# Fitting a minibinder to a DUF3368 domain

A hydrophobic patch with a charged border poses two problems: a binder must cover the nonpolar surface, and it must accommodate polar groups that would otherwise face water. This site, on a bacterial DUF3368 domain-containing protein, sets leucines, isoleucines and tyrosines beside acidic and basic side chains. Its partner is a helical minibinder of 65 residues.

Target sequence: MIIVSDTGPLAYLVAIDIADCLPQLYGQVFIPPTVLAELRHERSPAAAWASRPPPWLEVAAPRSIPADLSLDPGEREAIALALELGAERLLMDERQGREAAQALGLKVVEHWR

Starting binder: MKFEKRYELAERLIERIKDPEIKKRIRAILRQVKKKYEKNGKREDLINFFLMVLEEAFEIFLENQ

Here is the predicted structure of the unmutated complex.
Amino acid sequence: MIIVSDTGPLAYLVAIDIADCLPQLYGQVFIPPTVLAELRHERSPAAAWASRPPPWLEVAAPRSIPADLSLDPGEREAIALALELGAERLLMDERQGREAAQALGLKVVEHWR
Amino acid sequence: MKFEKRYELAERLIERIKDPEIKKRIRAILRQVKKKYEKNGKREDLINFFLMVLEEAFEIFLENQ
């Protein structure tokens, strides 16, 4: 099983020290490079964790990004990556990104549900 | 929904999993989640988010068994 995460949701799981459970549940956990860079920002609560990411965290760039997505780069990459990999779920907590992902047939898990 | 109710629902979903090794692993994860809740009760919303991620994985396991 494959899951793709955006920055916000993964940072939440890091903050409560439970992110290691993701590979136990889904097996493969992917993030795009832009999301890794966002997690590494000095103001990110996950910066220390992301500076030496666990070996189970797979970083992959999507081969193409749908041109008509009016979203932040990290969200666009996460959606594109999830489509290319056939991800079982996408972790994304921003409303506009969630709605775009659902319109493309992705199953989204969000913080506010 | 409060943690206690969501946690109870997750426990009920686990009982539907037929594979005993998957069930054992998921029960161990649930114990870790409860422990995190006891330590980080002020972050109930983040812990409930993880329970949602867990419930979505359960739905996949149940569909595929």
């Amino acid at each position: 099983m494959i899951i793709v995460s955006d920055t916000g949701p993964l940072a939440y799981l890091v903050a409560i020290d439970i992110a290691d459970c993701l590979p136990q549940l889904y097996g493969q956990v992917f993030i795009p490079p832009t999301v890794l860079a966002e997690l590494r920002h000095e103001r990110s609560p996950a910066a220390a964790w992301a500076s030496r990411p666990p070996p189970w965290l797979e970083v992959a760039a999507p081969r193409s990004i749908p041109a008509d997505l009016s979203l932040d780069p990290g969200e666009r990459e996460a959606i594109a990556l999830a489509l290319e990999l056939g991800a079982e779920r996408l972790l994304m907590d921003e409303r506009q990104g969630r709605e775009a992902a659902q319109a493309l047939g992705l199953k989204v898990v969000e913080h506010w549900r | 929904m409060k943690f206690e109710k969501r946690y109870e629902l997750a426990e009920r979903l686990i009982e539907r999993i037929k594979d005993p090794e998957i069930k054992k692993r998921i029960r161990a994860i649930l114990r870790q989640v409860k422990k995190k809740y006891e330590k980080n009760g002020k972050r109930e919303d983040l812990i409930n988010f993880f329970l949602m991620v867990l419930e979505e994985a359960f739905e996949i396991f149940l569909e595929n068994q």

Nothing here is measured; all structures and outcomes are computed predictions.

The binder's third helix lays Phe49, Phe50, Val53 and Ala57 across a target surface that includes Leu13, Ile18, Leu25, Tyr26 and Val109. Its second helix and the following loop meet the target between Ala15 and Leu25. Each step makes a mutation in the binder and compares it with the baseline, the best design so far.

## Lys36→Pro

The predicted verdict on Lys36→Pro is a large loss. The lysine, in the second helix, forms a salt bridge with target Asp17, whereas the variant has no reliable placement. Proline removes both the charge and a backbone hydrogen-bond donor, so the helix may suffer along with the ion pair.

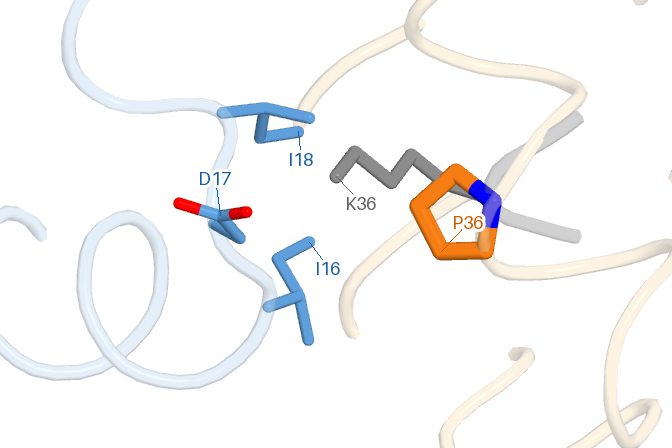
Lys36→Pro beside target Ile16, Asp17 and Ile18, with the old side chain gray, the new one orange and target residues blue. In every panel, a dashed line is a polar contact in that particular model; some don't hold up in repeat predictions, and the text doesn't count them.

## Val33→Gln

The Val33→Gln variant's computed affinity is far lower than the baseline's. This second-helix valine only grazes target Ile18, yet glutamine leaves the binding mode uncertain. So slight a contact does not explain the loss, though a longer polar group may disturb nearby packing.

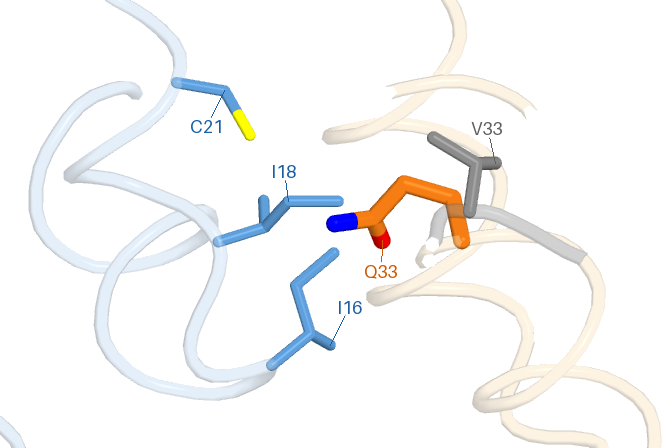
Val33→Gln laid onto the earlier design's pose, near target Ile16, Ile18 and Cys21.

## Arg43→Leu

Think of Arg43→Leu as a downgrade to predicted binding. The loop arginine donates a hydrogen bond to the backbone of target Ala15 and rests against Ile16. Leucine's side chain cannot supply that bond, which may be why no convincing complex emerges.

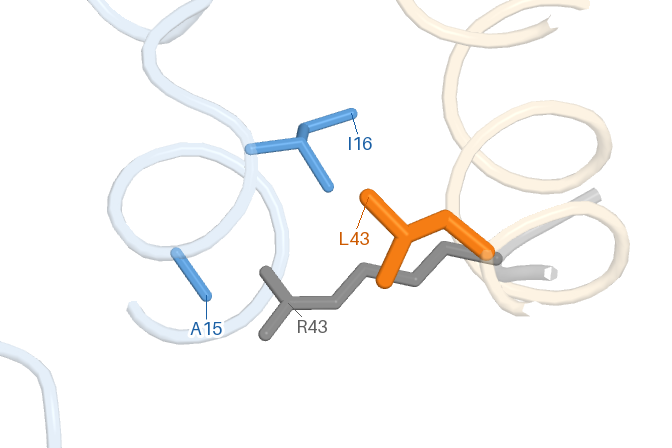
Arg43→Leu with target Ala15 and Ile16.

## Phe49→Asp

Consider Phe49→Asp: relative to the baseline, modelled affinity is sharply lowered. The ring sits among target Pro9, Tyr12, Leu13, Val109, Glu110 and His111. Aspartate yields no dependable pose, probably because it gives up that broad packing and brings a charge into largely nonpolar surroundings.

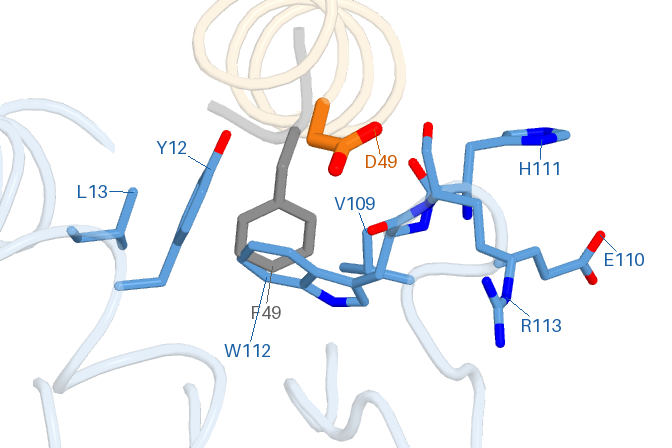
Phe49→Asp among target residues including Tyr12, Leu13, Val109 and His111.

## Phe49→Leu

When Phe49→Leu is applied, binding is expected to weaken greatly. Leucine keeps the position hydrophobic, but the binder again cannot be placed with confidence. Spanning the gap from target Leu13 to His111 seems to require the ring's size or flat shape.

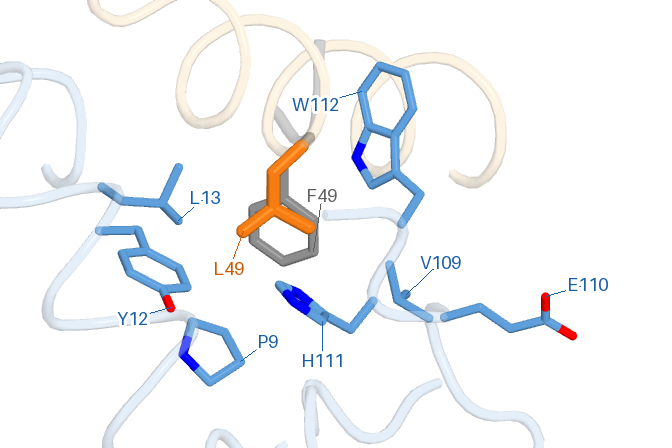
Phe49→Leu among target residues including Pro9, Leu13, Val109 and His111.

## Leu54→Val

For Leu54→Val, the computed verdict is a large loss. Leucine reaches from the third helix to target Leu25, while valine leaves the complex poorly defined. Being shorter and branched at the β-carbon, valine may both fall short of the target and suit the helix less well.

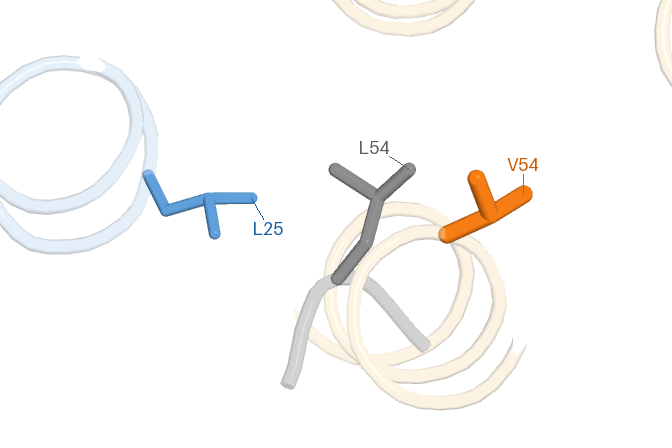
Leu54→Val beside target Leu25.

## Ile29→Asp

In the prediction, the Ile29→Asp variant's affinity lies far below the baseline's. Isoleucine in the second helix covers target Cys21 and Leu25; with aspartate, no trustworthy arrangement appears. Stripping water from a carboxylate to set it against those side chains is likely to be costly.

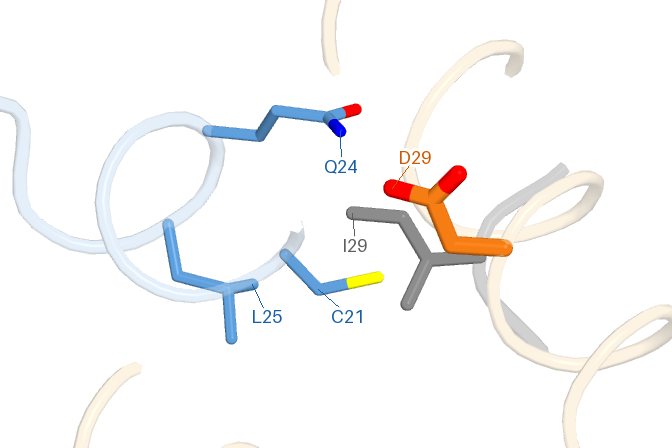
Ile29→Asp laid onto the earlier design's pose, near target Cys21, Gln24 and Leu25.

## Arg43→Met

Regard Arg43→Met as a major downgrade to modelled binding. Methionine could in principle imitate the arginine's stem against target Ile16, but its pose is uncertain. Like leucine, it lacks a side-chain donor for the backbone of target Ala15, suggesting that arginine's polar end matters here.

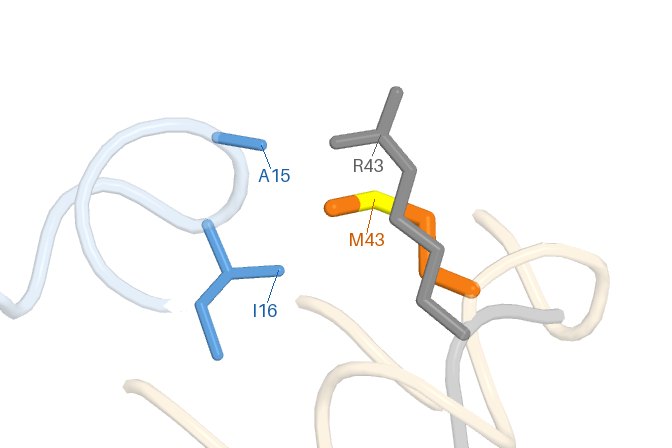
Arg43→Met with target Ala15 and Ile16.

## Asp45→Leu

Take Asp45→Leu: predicted affinity is greatly lowered. The aspartate lies against target His111, and the variant finds no well-defined position. That contact alone is a thin explanation, although acidic residues often stabilize the beginning of a helix, where this one sits.

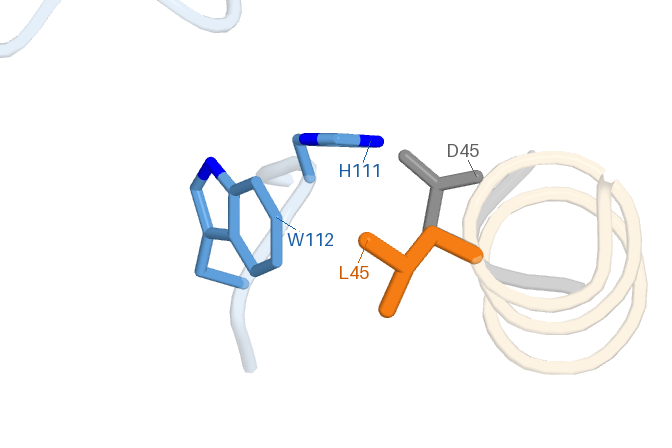
Asp45→Leu near target His111 and Trp112.

## Glu56→Ala

With Glu56→Ala applied, binding is expected to strengthen greatly, and the variant becomes the baseline. The third-helix glutamate touches target Val109 and forms a salt bridge with target Arg89. Alanine still touches that arginine, while binder Glu59 takes over the salt bridge and binder Val53 gains contact with target Leu91.

A small, helix-favoring residue plausibly lets this stretch seat better. An ion pair can be dispensable when a neighbor one turn away is able to supply it.

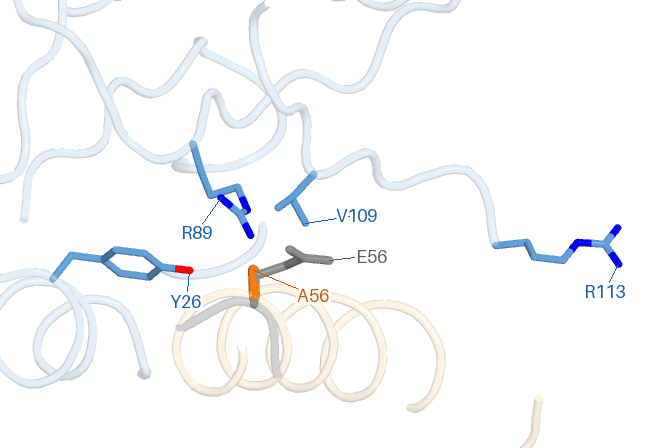
Glu56→Ala with target Tyr26, Arg89, Val109 and Arg113.

## Met52→Tyr

The modelled verdict on Met52→Tyr is a loss. This third-helix methionine skims target Val109 and Glu110, and tyrosine adds only a glancing contact with target Trp112. Binder Ile29 and Lys36 pick up packing against target Gln24 and Asp17, respectively, but binder Val53 loses target Leu91. The ring may shift the binder, trading hydrophobic contact for less useful polar neighbors.

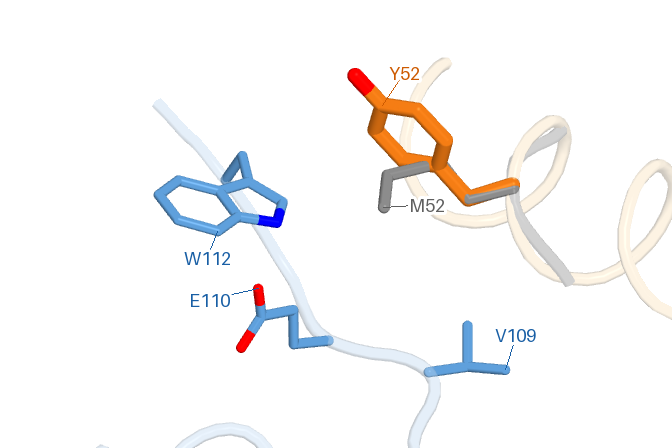
Met52→Tyr near target Val109, Glu110 and Trp112.

## Val53→Ile

The Val53→Ile variant's predicted affinity is about the same as the baseline's, so valine stays. Isoleucine keeps the contacts with target Tyr26 and Leu91, including a hydrogen bond from its own backbone to the tyrosine, and also reaches target Leu13, Leu22 and Val109. Elsewhere, binder Lys36 gains packing with target Asp17, while binder Arg43 loses target Ile16. These changes may offset each other; more contacts need not mean a better design.

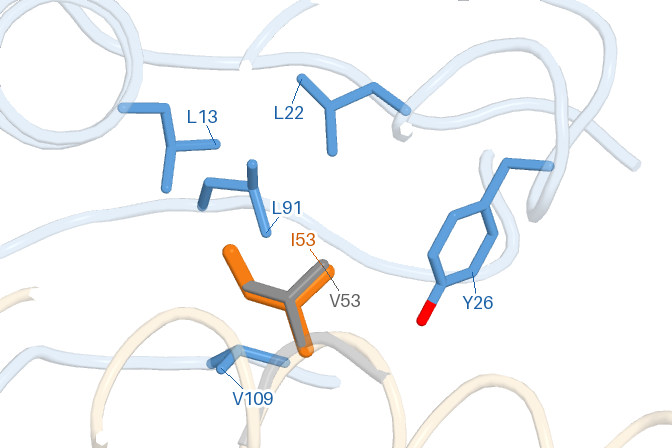
Val53→Ile among target Leu13, Leu22, Tyr26, Leu91 and Val109.

## Phe50→Tyr

Think of Phe50→Tyr as a severe downgrade to computed binding. Phenylalanine nestles among target Leu13, Ile18, Cys21 and Leu25, and adding a hydroxyl leaves no credible docking. This nonpolar pocket probably offers the oxygen neither room nor a good hydrogen-bond partner.

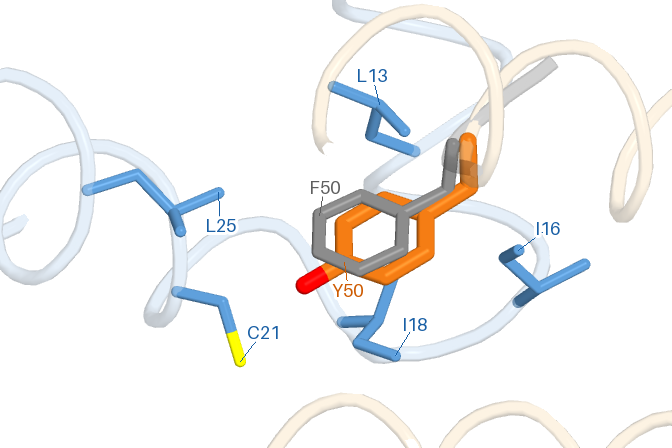
Phe50→Tyr among target Leu13, Ile16, Ile18, Cys21 and Leu25.

## Ala57→Val

Consider Ala57→Val: expected affinity drops far below the baseline's. Alanine lies against target Leu25 and Tyr26, with its backbone hydrogen-bonded to the tyrosine. The valine variant cannot be positioned reliably, perhaps because the helix passes too close to admit extra methyl groups.

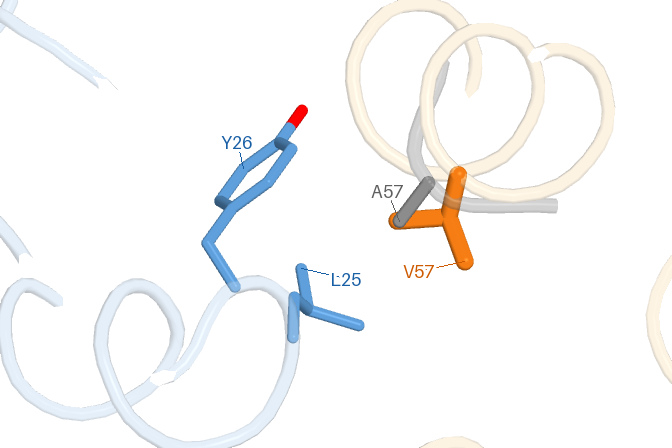
Ala57→Val beside target Leu25 and Tyr26.

## Leu54→Met

When Leu54→Met is applied, binding is predicted to strengthen, and the mutation joins Glu56→Ala in the baseline. Both side chains touch target Leu25, so the contacts alone do not explain the gain. Given the loss with valine, a longer, flexible chain may simply meet that leucine more comfortably.

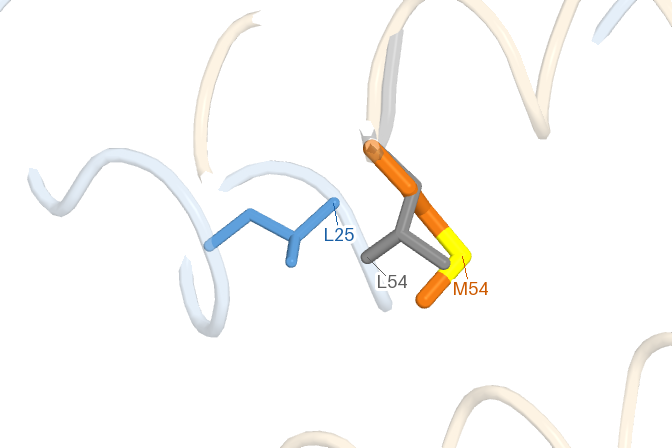
Leu54→Met beside target Leu25.

## Arg6→Glu

For Arg6→Glu, the predicted verdict is a large loss. This first-helix arginine has no consistent contact with the target, yet reversing its charge leaves the pose in doubt. The cause is unclear and could lie in the binder's own fold or overall electrostatics.

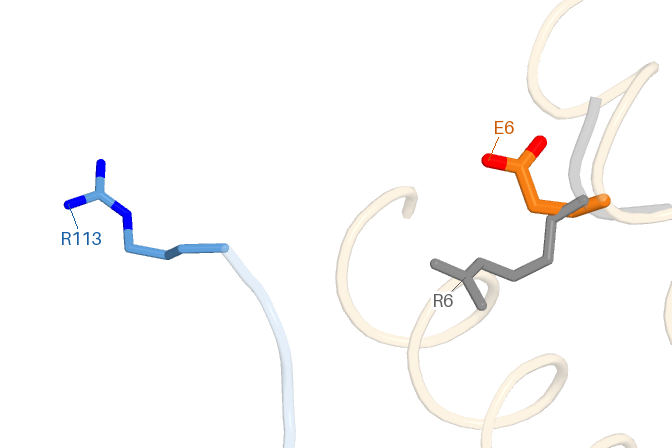
Arg6→Glu shown with target Arg113.

## Ala56→Val

The Ala56→Val variant's modelled affinity is much lower than the baseline's. Valine still touches target Arg89, but that arginine loses its salt bridge with binder Glu59 and its packing with binder Ile60. Binder Arg25 also parts from target Gln24. Since alanine outperforms both glutamate and valine, small size appears to be what this position needs.

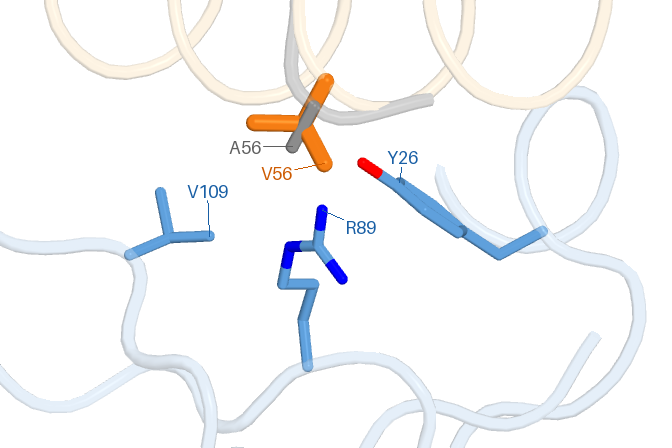
Ala56→Val with target Tyr26, Arg89 and Val109.

## Ala57→Val in the Met54 background

Regard Ala57→Val, now on the baseline carrying Met54, as a major downgrade to predicted binding. This time valine is placed against target Leu25 and Tyr26, but its backbone hydrogen bond to the tyrosine is missing, and binder Arg25 loses contact with target Gln24. This fits the idea that added bulk props the helix away.

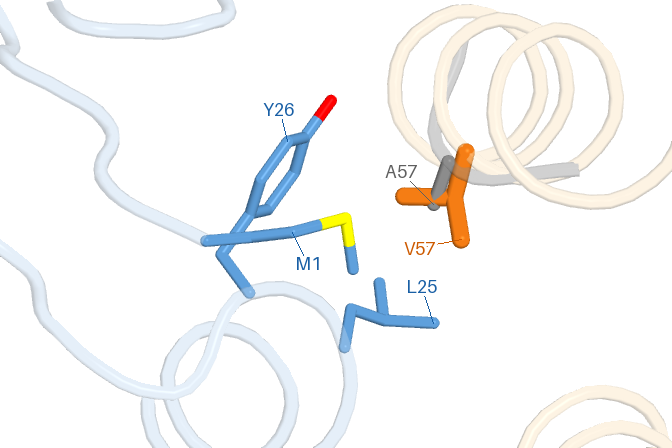
Ala57→Val with target Met1, Leu25 and Tyr26.

## Phe50→Leu

Take Phe50→Leu: computed affinity is steeply lowered. Leucine keeps target Leu13 and Ile18 but no longer reaches Cys21 or Leu25. Binder Lys36 and Arg43 also lose their packing with target Ile18 and Ile16, respectively. Leucine seems to underfill a pocket for which tyrosine is too long or too polar.

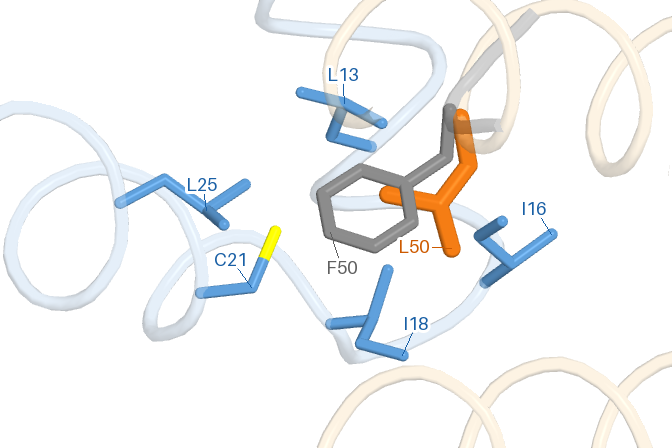
Phe50→Leu among target Leu13, Ile16, Ile18, Cys21 and Leu25.

## The resulting design

The best design carries Glu56→Ala + Leu54→Met. It is predicted to bind far better than the starting binder, with a confidently modelled interface.

Final binder: MKFEKRYELAERLIERIKDPEIKKRIRAILRQVKKKYEKNGKREDLINFFLMVMEAAFEIFLENQ

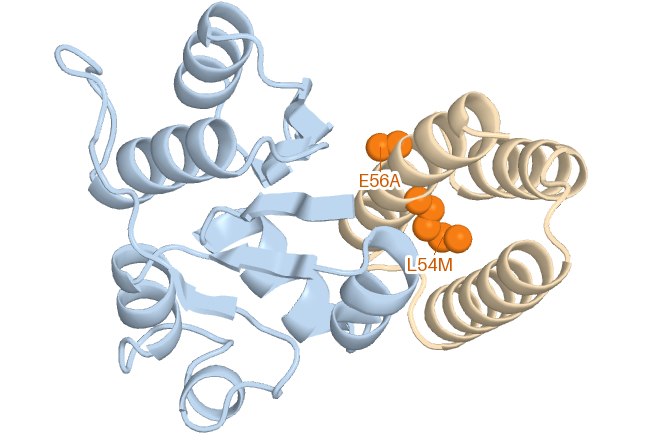
The whole final complex, with the target pale blue, the binder pale orange and the side chains from Glu56→Ala + Leu54→Met as orange spheres.

## What this target wants from a binder

The predictions favor a helix anchored by phenylalanines at binder positions 49 and 50, both touching target Leu13. Binder Ile29 and a long, flexible Met54 cover target Leu25, while position 53 accepts valine or isoleucine. Alanine is preferred at binder positions 56 and 57, where the helix passes target Arg89 and Tyr26.

At the border, the favored design pairs binder Lys36 with target Asp17 and binder Glu59 with target Arg89. It also retains binder Arg6, Val33, Arg43, Asp45 and Met52, which matter more than their sparse or absent contacts suggest.

The predictions disfavor polar groups in the hydrophobic center, smaller replacements for either phenylalanine, proline at binder position 36, and β-branched valine at 54, 56 or 57.